Designing an antibody against the repressor AseR

The target is AseR, a helix-turn-helix transcriptional repressor. Its site combines two helices, a pair of strands and neighbouring loops.

Target sequence: MQPVTFFKALSDPTRLKLIIEISAHDCICVCDLIEKLEQPQPTISRHLSHLRKAGLVTSERKGTWMWYAIAPDLPQWCAETISHIELKDV

Starting antibody Fv: VH: QVQLQESGPGLVKPSETLSLTCTVSGFSSIIPNMHWVRQAPGKGLEWLGVIYLGGRTNYNTPFTSRLTISVDTSKNQFSLKLSSVTAADTAVYYCARATFAAFDHWGQGTLVTVSS VL: EIVLTQSPDFQSVTPKEKVTITCRASQSVGFMLHWYQQKPDQSPKLLIKHADELLSGIPSRFSGSGSGTDFTLTINSLEAEDAATYYCQQGLKGPYTFGQGTKLEIK

Here is the predicted structure of the unmutated complex.
């Protein structure tokens, strides 16, 4: 992961909140993320697509919903950077 | 390629604290979750808890007052501490990693016996 | 807590026969039901994730089905190496739970 790719992906308050929430679960569905962030589904889905394309999260379809998790091959420095970000500071 | 290895004392006295370490190797990044599962001799599997990226933990209800799961990210080491143990805590203890909530990597397990 | 009840607890089976193991959840787990094989003195091994997704390297004689509360693990032509204890596990909601196990023996 190039550092500029990583930091560009997280240069948005919604994407920061998403990565923090996703990192606290084995996996989480889009339905729960919409509820927790209190934002419209099209907005949440667009930001999740951005995180996935950048390589920060991975997704699988289960029934009618997409489910998200932290990318299994996320570099250590990326994971440590995320681990130091608290929701209160976003 | 990812390998998990539990280690710690095989014998613990009643009322003391059981302390285990799970060491991760063959992995170039921080593991985003580490679960602990135990199995009493001749019995089934029991989920104990999990630690996630950022240090958030969830513990199984019977263990919320006695269990601590932690991580040392600089060493890729996960720890389990279970206080005030009794003979009922005798089990093989596993660390395990989940992908989409399925345990796809398990340590080999370590037997801990609680006896005076 | 979501309770998983497996059936049967124990089964002795002749090689080449079909084996069916069921897992019933006390409330819906959607597709978040997984199956493990555990041989004596070994760690559990993930066979099937998300009800029906066979893991790479697992023989095709293994299959899974179901959703919601009722799930089935099937071994279509049992081999001697399949003698083990099988567990279902739900991963939808913490605390994660396992079924009590189904022990298979080969005649």

Every structure and binding outcome described here comes from computational prediction, not measurement. Residues are numbered sequentially along each chain, and the starting design serves as the current lead until a candidate improves on it.

Heavy-chain G54 grazes target S83, while heavy-chain F100 lies against target C27 and the strand residues T58, S59, E60, W67, Y68 and A69. What happens with G54->S and F100->M together? Predicted affinity is lower, so the pair is dropped. Serine contacts target S23 and A24 and forms a backbone hydrogen bond with S23, while methionine keeps the ring's partners. These contacts do not explain the decline.

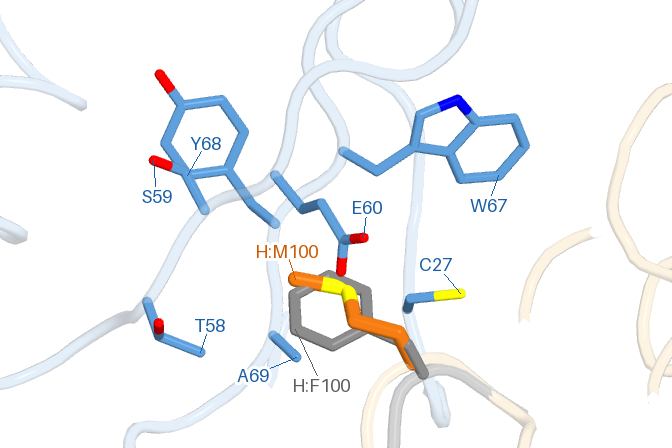
Heavy-chain F100->M beside target C27, T58 to E60 and W67 to A69, with the old side chain gray, the new one orange and the target blue. These views use one predicted model apiece and draw its polar contacts as dashes; a bond that most other predictions lack is treated as absent in the text.

Heavy-chain H35 hydrogen-bonds to target D26. How does H35->A fare? This candidate has far lower predicted affinity and is set aside. Alanine makes no lasting target contact, probably depriving the aspartate of a partner that offsets the cost of leaving water.

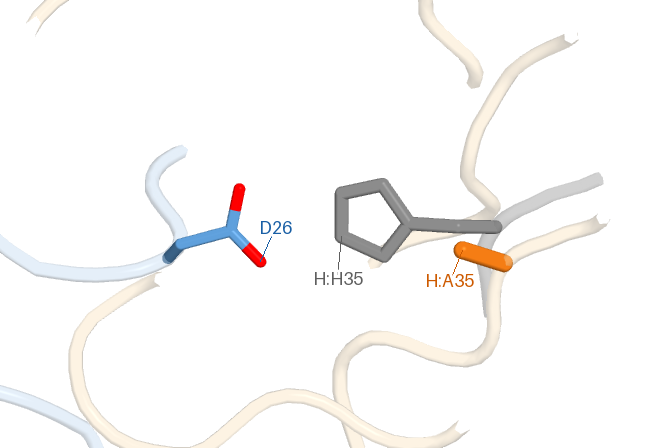
Heavy-chain H35->A with target D26.

What if the same partner of target D26 becomes phenylalanine, through heavy-chain H35->F? Again predicted affinity is far lower, and histidine stays. Phenylalanine rests against D26 but cannot donate a hydrogen bond, suggesting that filling the space is not enough.

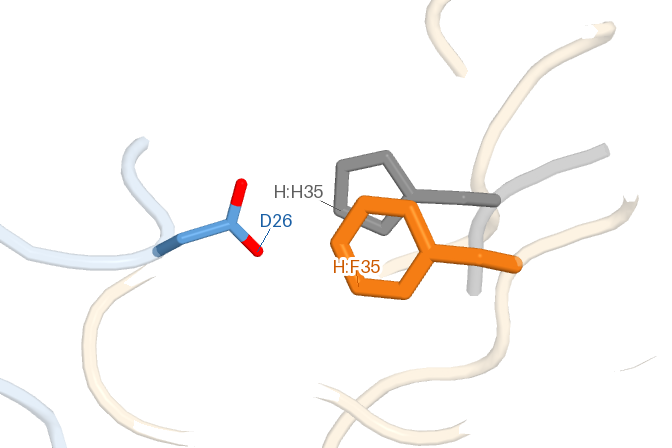
Heavy-chain H35->F with target D26.

Heavy-chain N33 also hydrogen-bonds to target D26, heavy-chain G54 skims target S83, and light-chain F31 leans on target K62. What follows from combining N33->P, G54->S and F31->E? Predicted affinity is higher, making this the current lead. Proline sits against target D26, and glutamate only brushes target K62 and G63. Heavy-chain L53 and S54 both form backbone-to-backbone hydrogen bonds with target S23, and heavy-chain R56 bonds to the backbone of target A24, although heavy-chain Y52 loses its bond to D26. A better-seated CDR-H2 loop may be responsible, but no single substitution can take the credit.

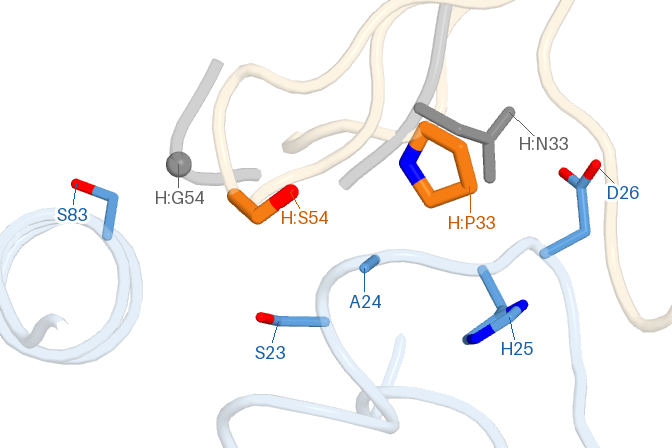
Heavy-chain G54->S and N33->P with target S23 to D26 and S83.

Besides those backbone bonds, heavy-chain L53 contacts target S23, I70, A79 and I82, and heavy-chain S54 contacts target S23 and A24. How do L53->F and S54->I perform? They give far lower predicted affinity and are discarded. Phenylalanine keeps the leucine's neighbours, but isoleucine merely grazes target S83, and the loop's hydrogen bonds to S23 and A24 disappear. The added bulk plausibly pushes the loop out of position.

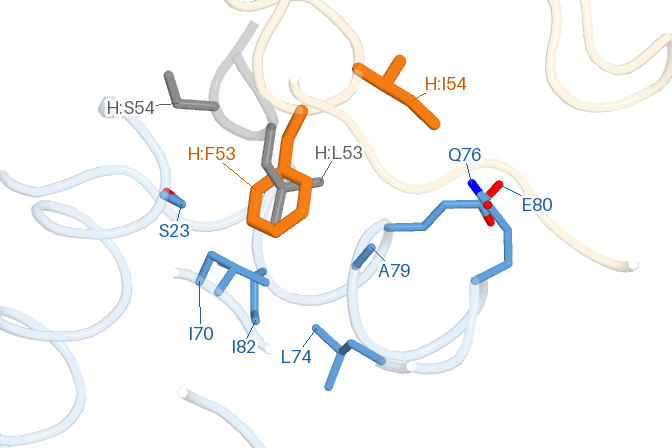
Heavy-chain L53->F and S54->I among target residues including S23, I70, A79 and I82.

Heavy-chain N58 has no stable contact with the target. Does N58->D matter? It does: predicted affinity is higher, and the substitution joins the current lead. Aspartate makes no stable contact either, so the cause is unclear, though longer-range electrostatics or loop shape could contribute.

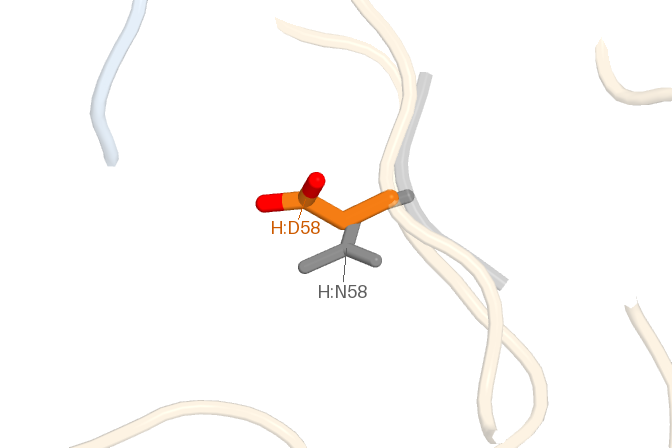
Heavy-chain N58->D, with no target residue near enough to draw.

Heavy-chain S29 hydrogen-bonds to target Q76, and heavy-chain Y52 lies along target A24, H25 and D26. What do S29->N and Y52->F bring? Predicted affinity is about the same, and neither is kept. Both new residues preserve those contacts, suggesting that the ring at position 52 matters more than its hydroxyl.

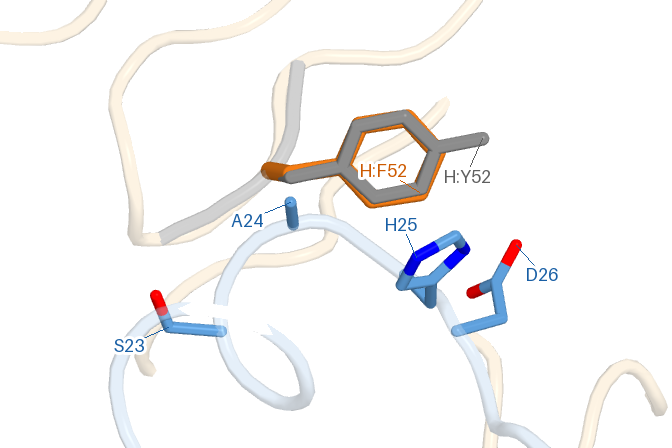
Heavy-chain Y52->F with target S23, A24, H25 and D26.

What about heavy-chain S28->P, at a CDR-H1 position without persistent target contact? Predicted affinity hardly moves, so serine remains. Proline also stays clear of the target, and the loop apparently tolerates its rigidity.

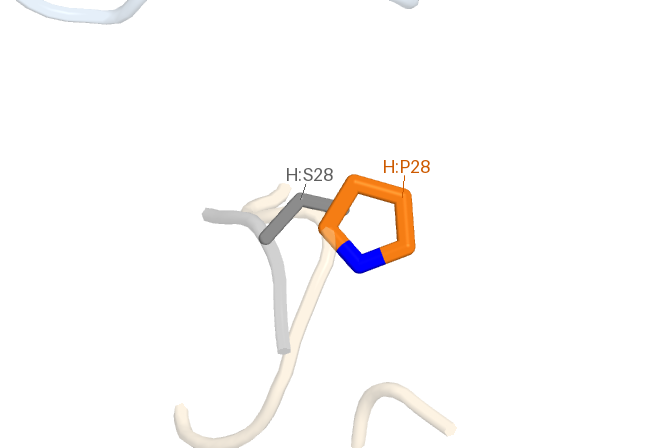
Heavy-chain S28->P, with no target residue close enough to show.

Heavy-chain A101 brushes target D26, and light-chain K49, in the framework, brushes target E60. How does a candidate with A101->G and K49->T compare? Its predicted affinity is similar, and the current lead stands. Glycine grazes target C27, while threonine has no lasting contact. The original contacts were probably too marginal to count for much.

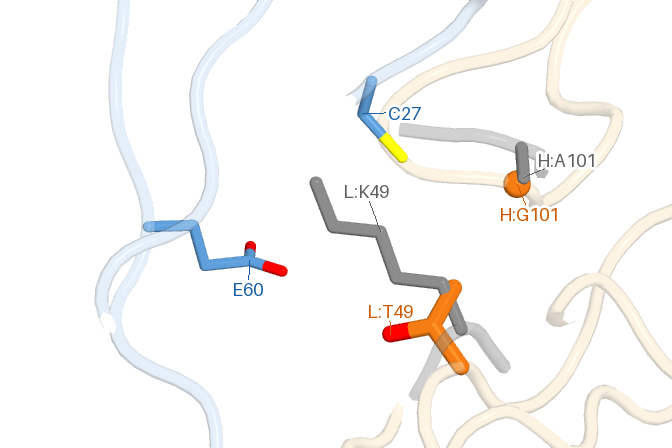
Heavy-chain A101->G and light-chain K49->T with target C27 and E60.

Heavy-chain F100, in CDR-H3, still covers target C27 and the strands. What does F100->M do alone? It leaves predicted affinity essentially unchanged and is not adopted. Methionine reaches the same residues, although light-chain E53 loses its salt bridge to target K62. A large, flexible hydrophobic side chain seems able to replace the ring in this background.

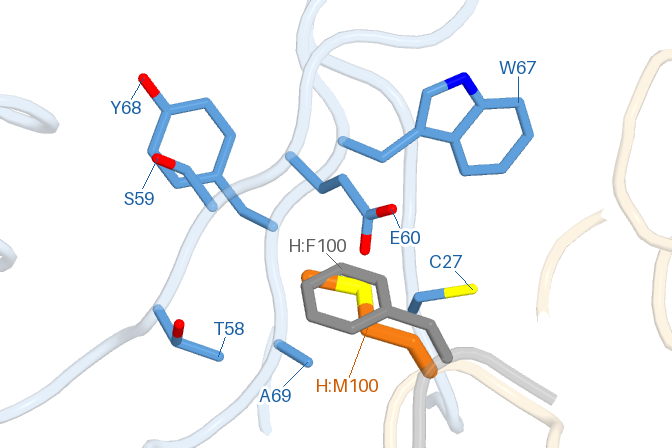
Heavy-chain F100->M against target C27, T58 to E60 and W67 to A69.

Heavy-chain L53 now touches target S23, I70, A79, I82 and S83, while heavy-chain R56 bonds to the backbone of target A24. Where do L53->V and R56->K take the design? Predicted affinity is higher, and both enter the current lead. Valine retains the backbone bond to S23 but gives up I82 and S83, and lysine only skims A24. Meanwhile, heavy-chain S29 and I31 settle against target Q76. Smaller side chains may let the neighbouring loop sit closer, though their separate effects are unknown.

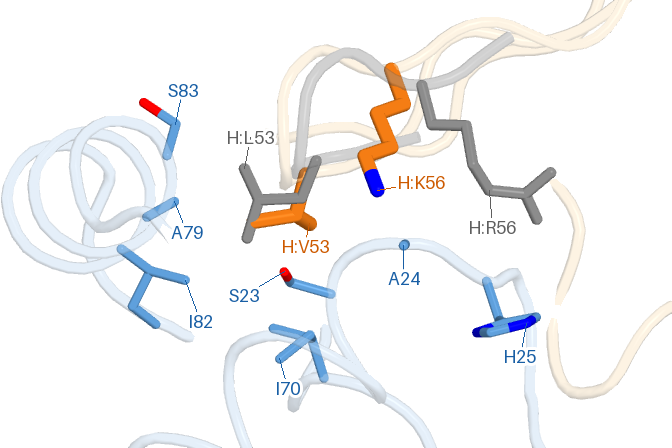
Heavy-chain L53->V and R56->K with target S23 to H25, I70, A79, I82 and S83.

With heavy-chain S29 resting on target Q76, what comes of S29->N alone? There is little change in predicted affinity, and serine is retained. Asparagine keeps the contact and adds a hydrogen bond to Q76, which may simply replace one with water.

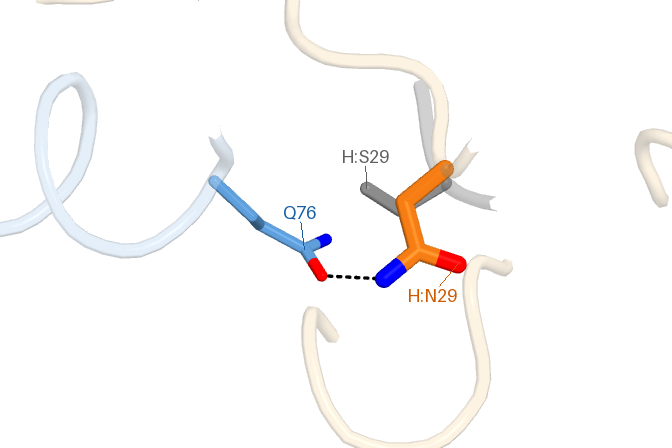
Heavy-chain S29->N with target Q76.

Heavy-chain S54 bonds to the backbone of target S23, heavy-chain F100 covers the target's strands, and light-chain Y96 hydrogen-bonds to target D26. What results from S54->F, F100->H and Y96->D? Predicted affinity is far lower, and none is carried forward. The new phenylalanine reaches target I70, L74, A79 and I82 but loses the backbone bond. Histidine retains only target C27, and aspartate places a negative charge beside D26. Lost anchoring, lost packing and repulsion could each contribute.

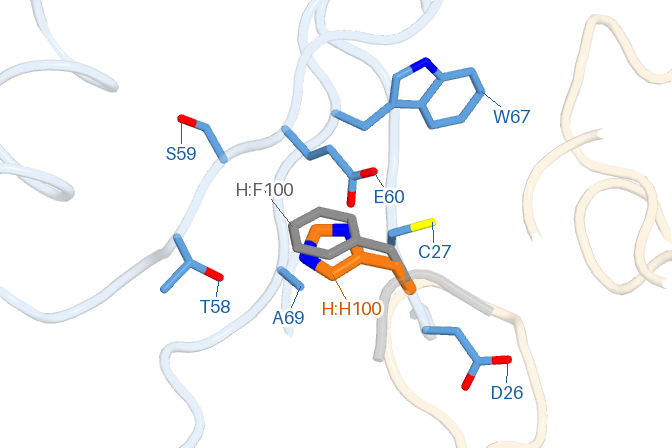
Heavy-chain F100->H with target D26, C27, T58 to E60, W67 and A69.

Light-chain G30 makes no regular contact with the target. What is the effect of G30->L? Predicted affinity stays roughly level, so glycine remains. Leucine just reaches target W67, presumably burying too little surface to help.

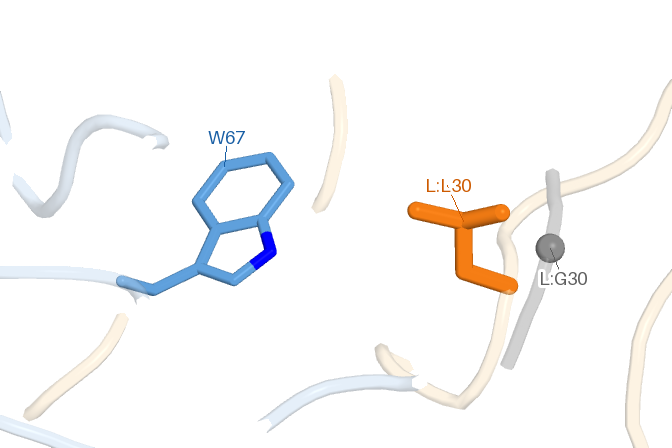
Light-chain G30->L with target W67.

Heavy-chain P33 rests on target D26, heavy-chain M34 has no stable target contact, and heavy-chain A101 grazes target C27. How do P33->N, M34->L and A101->G work together? The candidate shows far lower predicted affinity, leaving the current lead in place. Asparagine hydrogen-bonds to D26 and the backbone of target H25, leucine stays off the interface, and glycine brushes D26 and C27. However, heavy-chain S29 and I31 lose their packing against target Q76 and A79, respectively. A reshaped CDR-H1 might outweigh the new bonds, but the responsible substitution is not isolated.

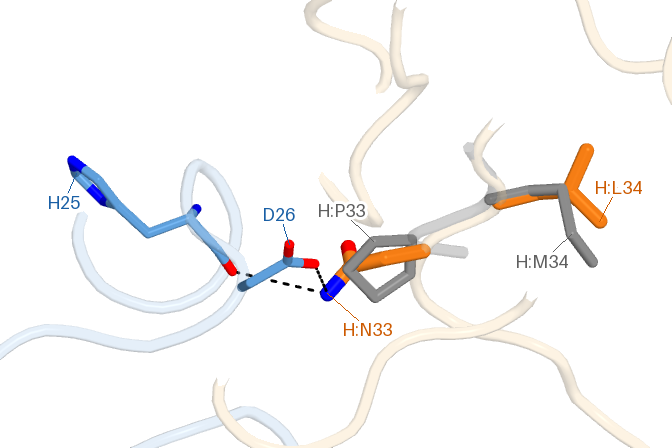
Heavy-chain P33->N and M34->L with target H25 and D26.

Heavy-chain I30 lightly touches target Q76. How does I30->T turn out? Predicted affinity is much the same, and isoleucine stays. Threonine has no lasting contact. Target D26 loses its packing with heavy-chain P33 and its bond to light-chain Y96 but gains a bond to the backbone of heavy-chain A101, while heavy-chain T73 gains packing against target E80. These shifts may offset one another.

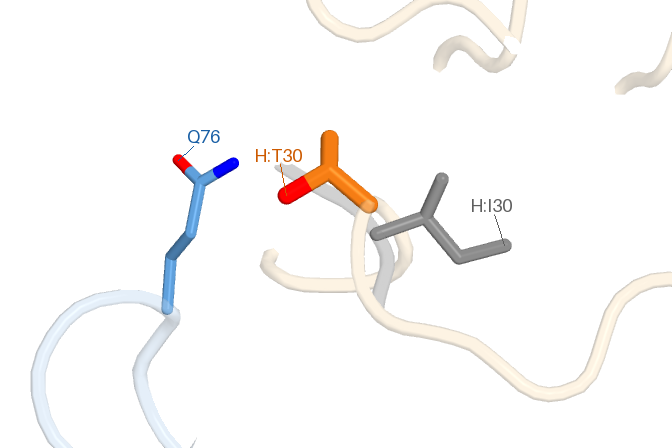
Heavy-chain I30->T with target Q76.

The best design overall carries heavy-chain N33->P, L53->V, G54->S, R56->K and N58->D, plus light-chain F31->E. Its predicted affinity is far higher than the starting design's, and its interface is modelled with confidence.

Final sequence: VH: QVQLQESGPGLVKPSETLSLTCTVSGFSSIIPPMHWVRQAPGKGLEWLGVIYVSGKTDYNTPFTSRLTISVDTSKNQFSLKLSSVTAADTAVYYCARATFAAFDHWGQGTLVTVSS VL: EIVLTQSPDFQSVTPKEKVTITCRASQSVGEMLHWYQQKPDQSPKLLIKHADELLSGIPSRFSGSGSGTDFTLTINSLEAEDAATYYCQQGLKGPYTFGQGTKLEIK

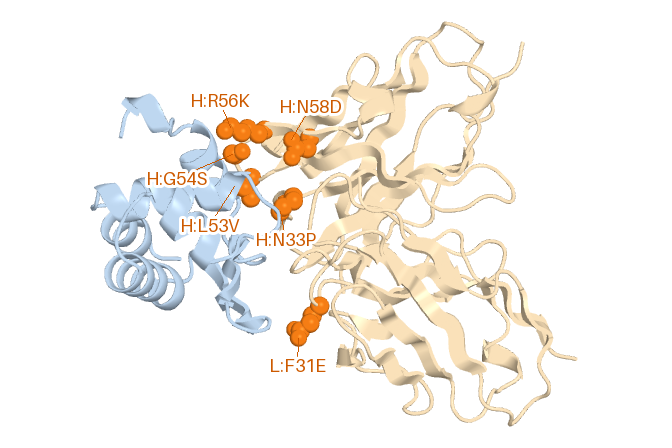
The whole final complex, with the target pale blue, the binder pale orange and side chains that differ from the start as orange spheres.

The predictions favor a binder that surrounds target D26 with suitable partners: histidine at heavy-chain 35, the most clearly established requirement, alongside light-chain Y96, heavy-chain P33 and an aromatic ring at heavy-chain 52. The target's strands suit a large hydrophobic residue at heavy-chain 100, with salt bridges nearby from light-chain K49 to target E60 and light-chain E53 to target K62.

They also favor aspartate at heavy-chain 58 and, judging from combined substitutions, compact residues at heavy-chain 53 and 54 that allow backbone bonding to target S23 while CDR-H1 meets target Q76 and A79. They argue against a nonpolar residue at heavy-chain 35. Less certainly, because other changes came with them, the features to avoid include bulk at heavy-chain 54, histidine at heavy-chain 100 and a negative charge beside target D26.